User: The target is a TetR/AcrR family transcriptional regulator from Nocardiopsaceae: MGTSRIGAPAPATDPDRPALPPMRRDAEDNRRRILRAAHECFRERGLDLPMAAVARRSGVGTATLYRRFPTKDALVMELFADSAAQYENVFDAALAHADPWRGMEYALRRCSILQVEGRVCSPEFAARFPSHAERHAREGREKLAAVLDRARGAGVVRAGITTDDVEMLFEAVGGLAASAEPHRRAQRLVSHLLASFAA

The starting nanobody, numbered sequentially, is: QVQLAESGGGLVQPGGSLRLSCSASGGYTFGGAVGWYRQAPGKQRELVASINFNLGGTTNYADSVKGRFTISRDNVEKRVYLEMNNLKPEDTAVYYCNAQGPFSQYWGQGTQVTVSS

Backbone model:
Amino acid sequence: MGTSRIGAPAPATDPDRPALPPMRRDAEDNRRRILRAAHECFRERGLDLPMAAVARRSGVGTATLYRRFPTKDALVMELFADSAAQYENVFDAALAHADPWRGMEYALRRCSILQVEGRVCSPEFAARFPSHAERHAREGREKLAAVLDRARGAGVVRAGITTDDVEMLFEAVGGLAASAEPHRRAQRLVSHLLASFAA
Amino acid sequence: QVQLAESGGGLVQPGGSLRLSCSASGGYTFGGAVGWYRQAPGKQRELVASINFNLGGTTNYADSVKGRFTISRDNVEKRVYLEMNNLKPEDTAVYYCNAQGPFSQYWGQGTQVTVSS
Repeated sequence: MGTSRIGAPAPATDPDRPALPPMRRDAEDNRRRILRAAHECFRERGLDLPMAAVARRSGVGTATLYRRFPTKDALVMELFADSAAQYENVFDAALAHADPWRGMEYALRRCSILQVEGRVCSPEFAARFPSHAERHAREGREKLAAVLDRARGAGVVRAGITTDDVEMLFEAVGGLAASAEPHRRAQRLVSHLLASFAA
Repeated sequence: QVQLAESGGGLVQPGGSLRLSCSASGGYTFGGAVGWYRQAPGKQRELVASINFNLGGTTNYADSVKGRFTISRDNVEKRVYLEMNNLKPEDTAVYYCNAQGPFSQYWGQGTQVTVSS
């Protein structure tokens, strides 16, 4: 899933910008609406809910939904891939920061937003797609370790901070998802823990 | 590292009950999502019950066990349980506890449940 800018309006106010082909733009808008609705539905009710419920929540017709996602498995896999890409983009950007501390801070803050938004691998997904769930966990942990190793190697993070410590941070942040002001509270918690990580 | 351990399996007659328990090393508290899976010989591992603590403890069950199995967490003992009632021969399998963090999965070694007259 994307950064905190998910759901930002398209720049429809630029009259000089060439219009995207109507079908292509409509198809991307429908894809985003379907994925957002699917995320909400699956998080609330699990993977057993009917595709018609996703269509209703998204505001697209059932035919449009099935044209884009012929099966529930296709929709579930695309939602997972979208979320996995968001984590990958965050880690890649973090590793590209010139300052290892700022890179790590960026990763922790952005991943915390994704955790609060429920962009997590569920047991239902892991049962259905075990190889994909295993690969996501492994690859994500490897990239997290690389971000942390770079910061430790630069001497800006205490040597005793481990990947497990950061995993516990993300679990704690995810627990805030049902609370009042979950994004704000998550960022506050991350700020306290970042201060404790500093060398 | 976190290691999970299942207990409570055994041999039981049809209609009987068992309570499976999952514990974790290293002070792990099961703060994310937990699933109980089972695998019969020659079959694929299947999810039987799950609980997602990020959603206030929302639970889900396979159709084959609804009304008979209950997943729960004991925060004091830091364990996750699977209560299995009215057991049937088709429930015979190795049962695995799985816990998921954001970028990690932990599996236990499994505990055998055999339902046989």

Expert: Every structure and binding outcome here comes from computation, not experiment.

User: In the binder, G35 has no lasting contact, S50 rests on target P123, and F103 sits among target Y87, F91, G140, R141 and F170. Is G35A+S50K+F103L likely to gain or lose affinity?

Expert: Likely to lose a great deal, so the starting design remains the baseline. No reliable bound arrangement emerges, and no single mutation can be blamed.

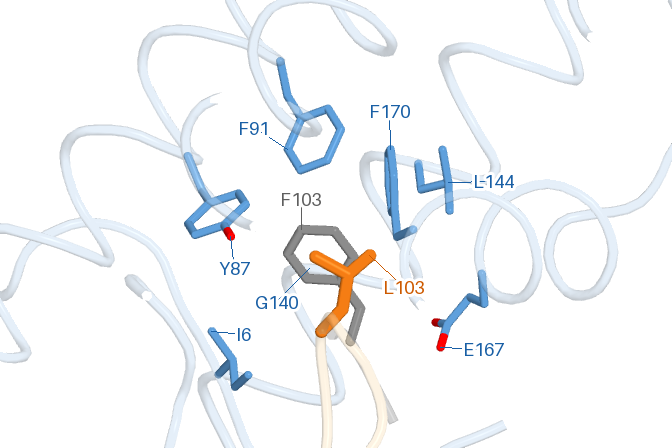
F103L near target Y87, F91 and F170, with the old side chain gray, the new one orange and target residues blue. In every panel, a dashed line is a polar contact in that particular model; the text goes by what most predictions agree on, which may be fewer bonds.

User: G101 in CDR3 grazes target E167 and E171. Is binding preserved, improved or reduced following G101R?

Expert: Predicted to improve, making this the baseline. R101 lies against both glutamates and forms salt bridges with target D164 and E171. Its positive charge probably suits this acidic patch.

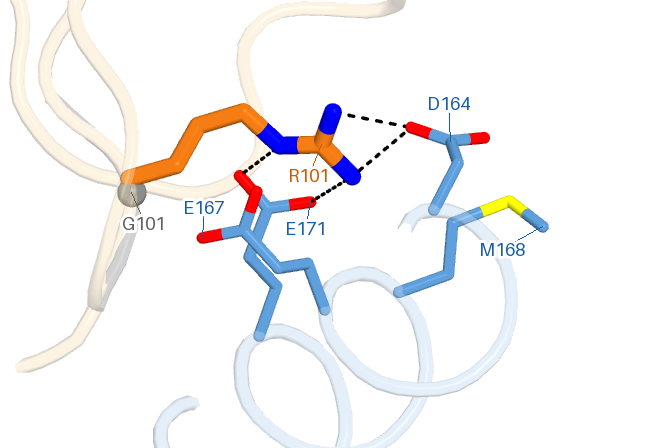
G101R beside target D164, E167 and E171.

User: Q105 in CDR3 only brushes target E134. Would Q105N mature affinity?

Expert: No, it erodes predicted affinity and is dropped. The shorter N105 also just brushes E134, so the contacts don't explain the loss.

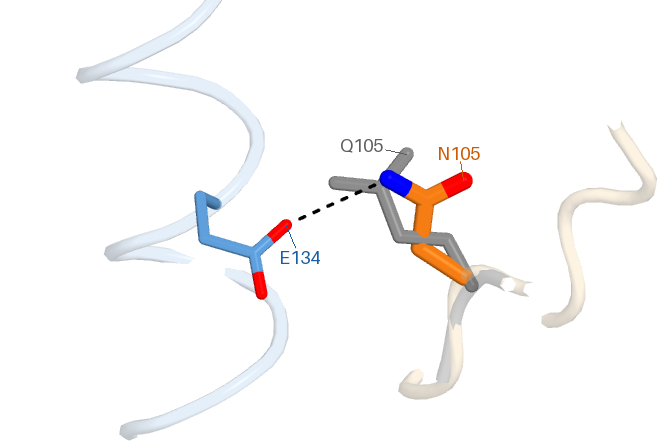
Q105N beside target E134.

User: In CDR3, Q100 skims target C121 and A126, P102 meets target Q115, F170 and E171, and Q105 brushes target E134. Any benefit from Q100L+P102L+Q105N?

Expert: Yes, a predicted benefit, and all three join the baseline. L100 covers target C121, S122 and P123. L102 presses against target Y87 and F170, its backbone bonding to E167, while N105 now hydrogen-bonds to target E134. Hydrophobic burial by the leucines plausibly outweighs binder Y28's lost bond to target E171, though this trial cannot apportion credit.

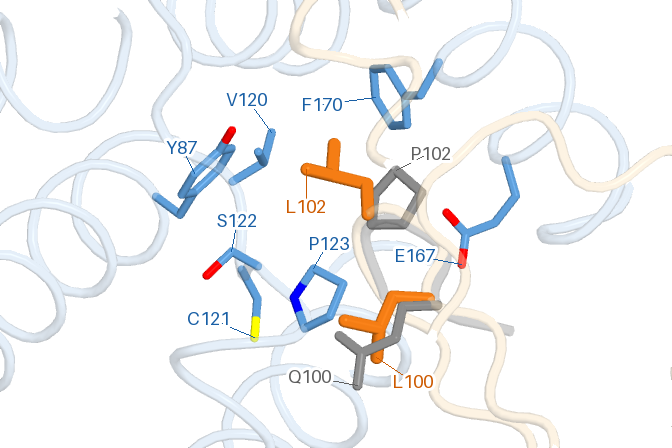
Q100L+P102L among target Y87, C121, P123 and F170.

User: Binder V34 and L55 lightly touch target P123 and R43 respectively, and L100 covers target C121 to P123. Would V34I+L55I+L100F bind more strongly or more weakly?

Expert: Far more weakly, by prediction, so the baseline stands. Neither isoleucine holds a contact, F100 shifts to target C121 and A126, and binder F103 leaves target F170. The new ring may be too bulky, but its effect isn't isolated.

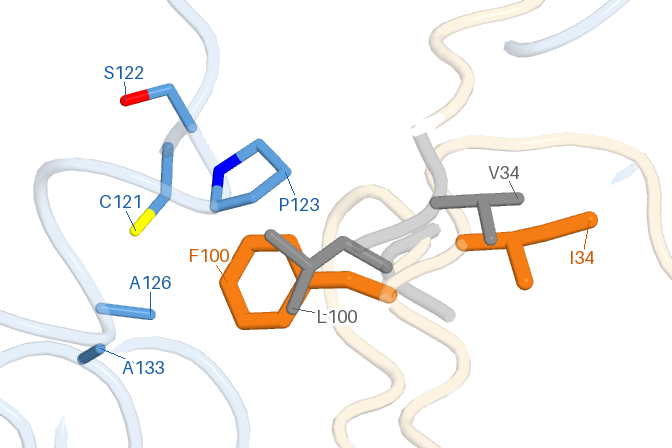
V34I+L100F near target C121, P123 and A126.

User: Y28 in CDR1 lies against target E171. Is Y28R likely to gain or lose affinity?

Expert: Likely to lose it, so Y28 stays. R28 forms a salt bridge with target D164, but binder R101 loses its own, and the L102 and F103 backbones release target E167. The arginines may be competing for one partner.

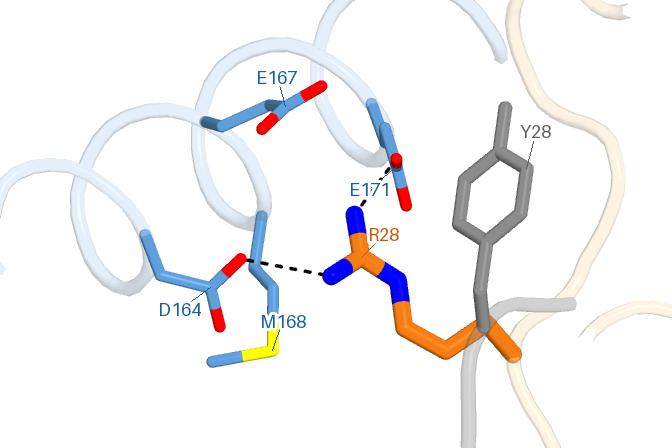
Y28R near target D164, E167 and E171.

User: G56 in CDR2 hardly reaches target A178. Does G56L preserve, improve or reduce binding?

Expert: It reduces modelled binding and is set aside. L56 does settle against A178, so the contacts leave the loss unexplained. Perhaps the loop needs glycine's flexibility.

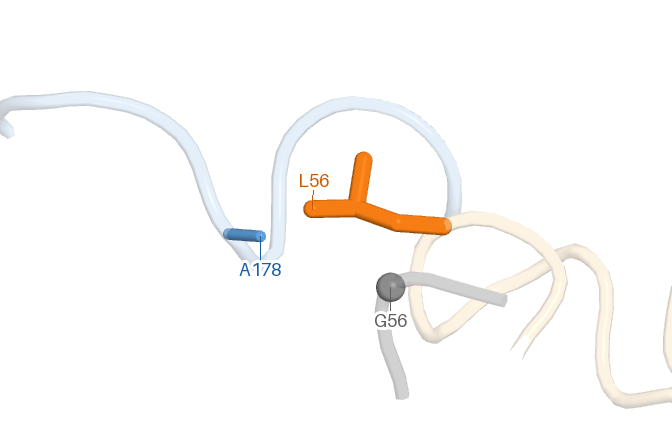
G56L beside target A178.

User: S104 in CDR3 hydrogen-bonds to target E167 through both side chain and backbone. Would S104P count as affinity-maturing?

Expert: No, computed affinity falls sharply, and S104 stays. P104 moves against target C121, A133 and A137, while binder F103 leaves target Y87. Proline has neither a hydroxyl nor a backbone NH to offer E167, which probably unseats the loop.

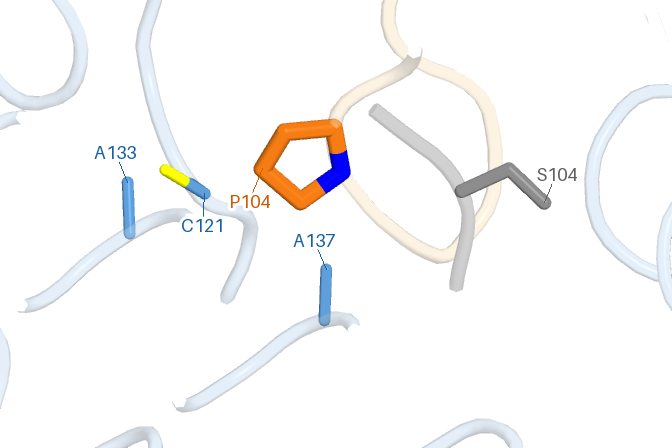
S104P near target C121, A133 and A137, with the old binder laid onto the new pose.

User: F53 in CDR2 grazes target G174. Any benefit from F53I?

Expert: None. It's a predicted liability and isn't kept. I53 only skims target G175, while binder S50 loses a hydrogen bond to target E124. The ring may help shape CDR2 despite making little contact itself.

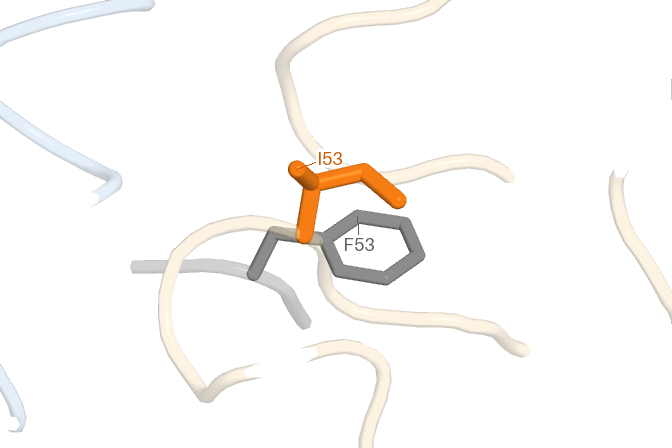
F53I, with no target residue close enough to be drawn.

User: Binder S50 rests on target P123 and hydrogen-bonds to E124. Would S50N make a stronger or weaker binder?

Expert: Much weaker in the predictions, so S50 remains. N50 still meets P123 but loses the bond, and binder L47 and N60 also lose interactions with target E124. Probably only a small side chain fits.

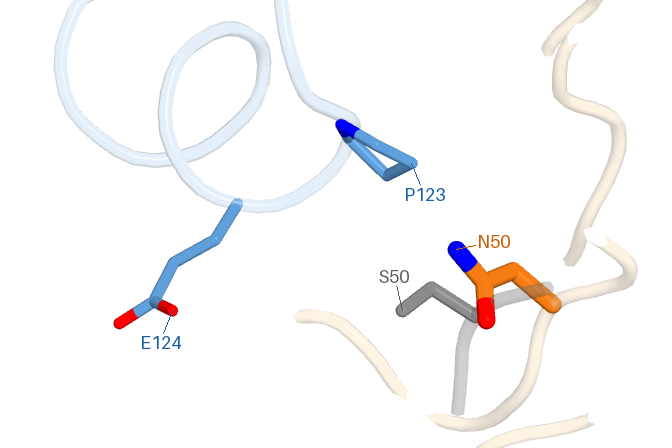
S50N beside target P123 and E124.

User: N54 in CDR2 hydrogen-bonds to target Q115 and leans on V120. Is N54D likely to gain or lose affinity?

Expert: Likely to lose heavily, so it is dropped. D54 gives up those contacts and sits near target E171, where the negative charges presumably repel.

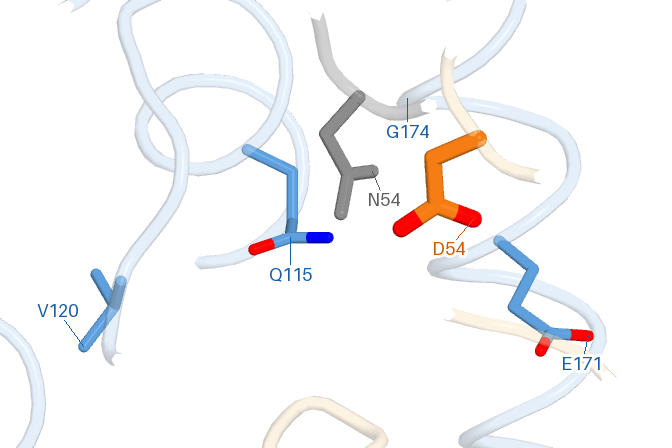
N54D near target Q115, V120 and E171.

User: Returning to binder S104 and its bonds to target E167, does S104R preserve, improve or reduce binding?

Expert: Predicted binding is greatly reduced, and the baseline holds. R104 forms salt bridges with target D164 and E167 but approaches the target's positive R141, while binder R101 loses its bridge to D164. Repulsion and crowding probably outweigh the new pairings.

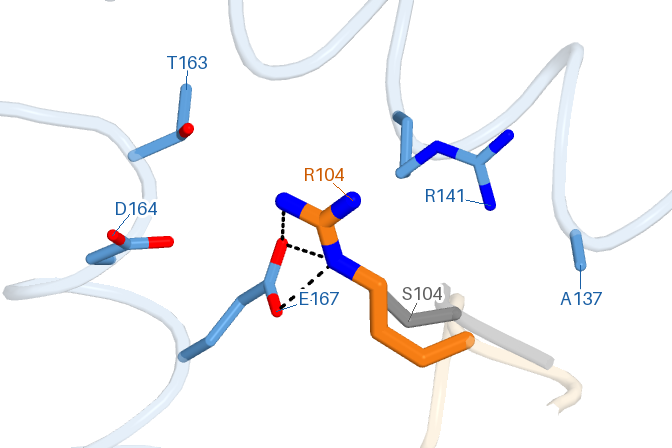
S104R near target R141, D164 and E167.

User: Binder R101 forms salt bridges with target D164 and E171. Would R101G mature affinity?

Expert: Yes, predicted affinity rises, and this becomes the baseline. G101 has no lasting contact, but binder T29 now hydrogen-bonds to target E171 and binder L55 meets target F42. Arginine helps in the earlier CDR3, so its value probably depends on its neighbours.

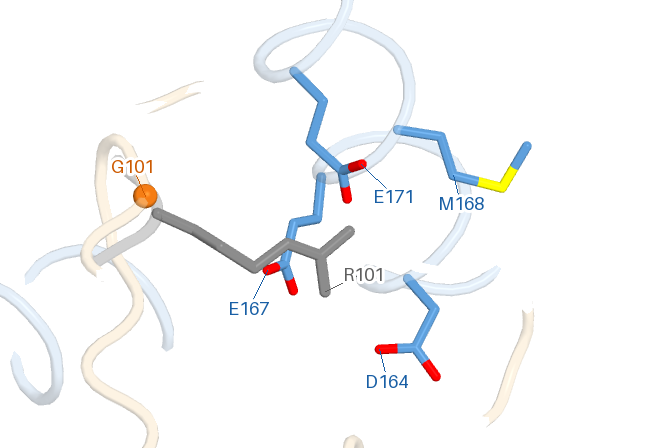
R101G beside target D164, E167 and E171.

User: Binder F103 nestles among target Y87, F91, C111, G140, R141 and F170. Any benefit from F103L alone?

Expert: None. It's a computed liability, so F103 stays. L103 keeps target G140 and R141 and gains backbone hydrogen bonds, but loses the aromatic partners. Leucine likely underfills the pocket.

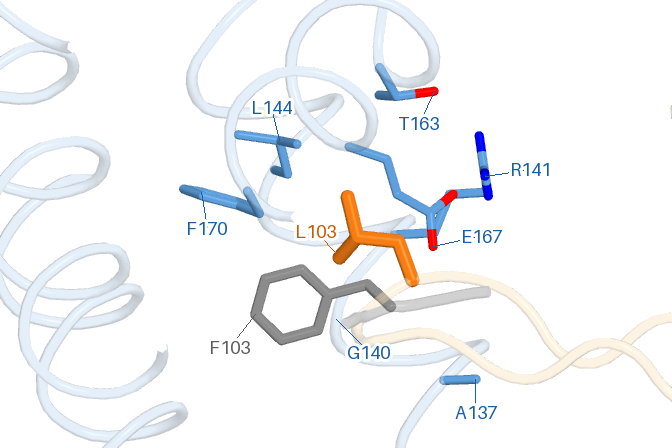
F103L near target G140, R141, E167 and F170.

User: Binder L100 lies over target S122 and P123. Would L100G give a stronger or weaker binder?

Expert: Far weaker, by prediction, and it is discarded. No dependable bound arrangement emerges, suggesting that leucine helps seat CDR3.

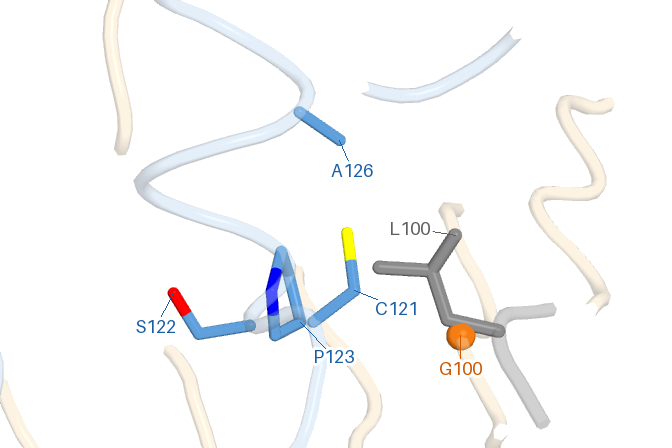
L100G near target C121, S122 and P123.

User: Which design is best overall, and what does this target want?

Expert: The best carries Q100L+P102L+Q105N and is predicted to bind far better than the start: QVQLAESGGGLVQPGGSLRLSCSASGGYTFGGAVGWYRQAPGKQRELVASINFNLGGTTNYADSVKGRFTISRDNVEKRVYLEMNNLKPEDTAVYYCNALGLFSNYWGQGTQVTVSS

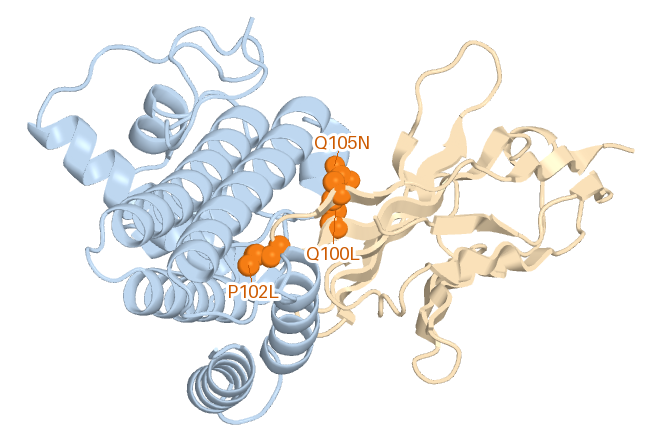
The final complex, with the target pale blue, the binder pale orange and side chains that differ from the start as orange spheres.

The predictions favor a hydrophobic CDR3 core: an aromatic ring at 103 among target Y87, F91 and F170, leucine beside it at 102, and leucine at 100 over target P123. Around it they favor compact, neutral hydrogen-bonding residues, with binder S50, N54, S104 and N105 meeting target E124, Q115, E167 and E134 respectively. Binder Y28 and T29 hold target E171.

They disfavor proline or arginine at 104, negative charge at 54, arginine at 28, isoleucine at 53 and added bulk at 50 or 56. New salt bridges don't guarantee a predicted gain, and an early gain is worth retesting once its neighbours change.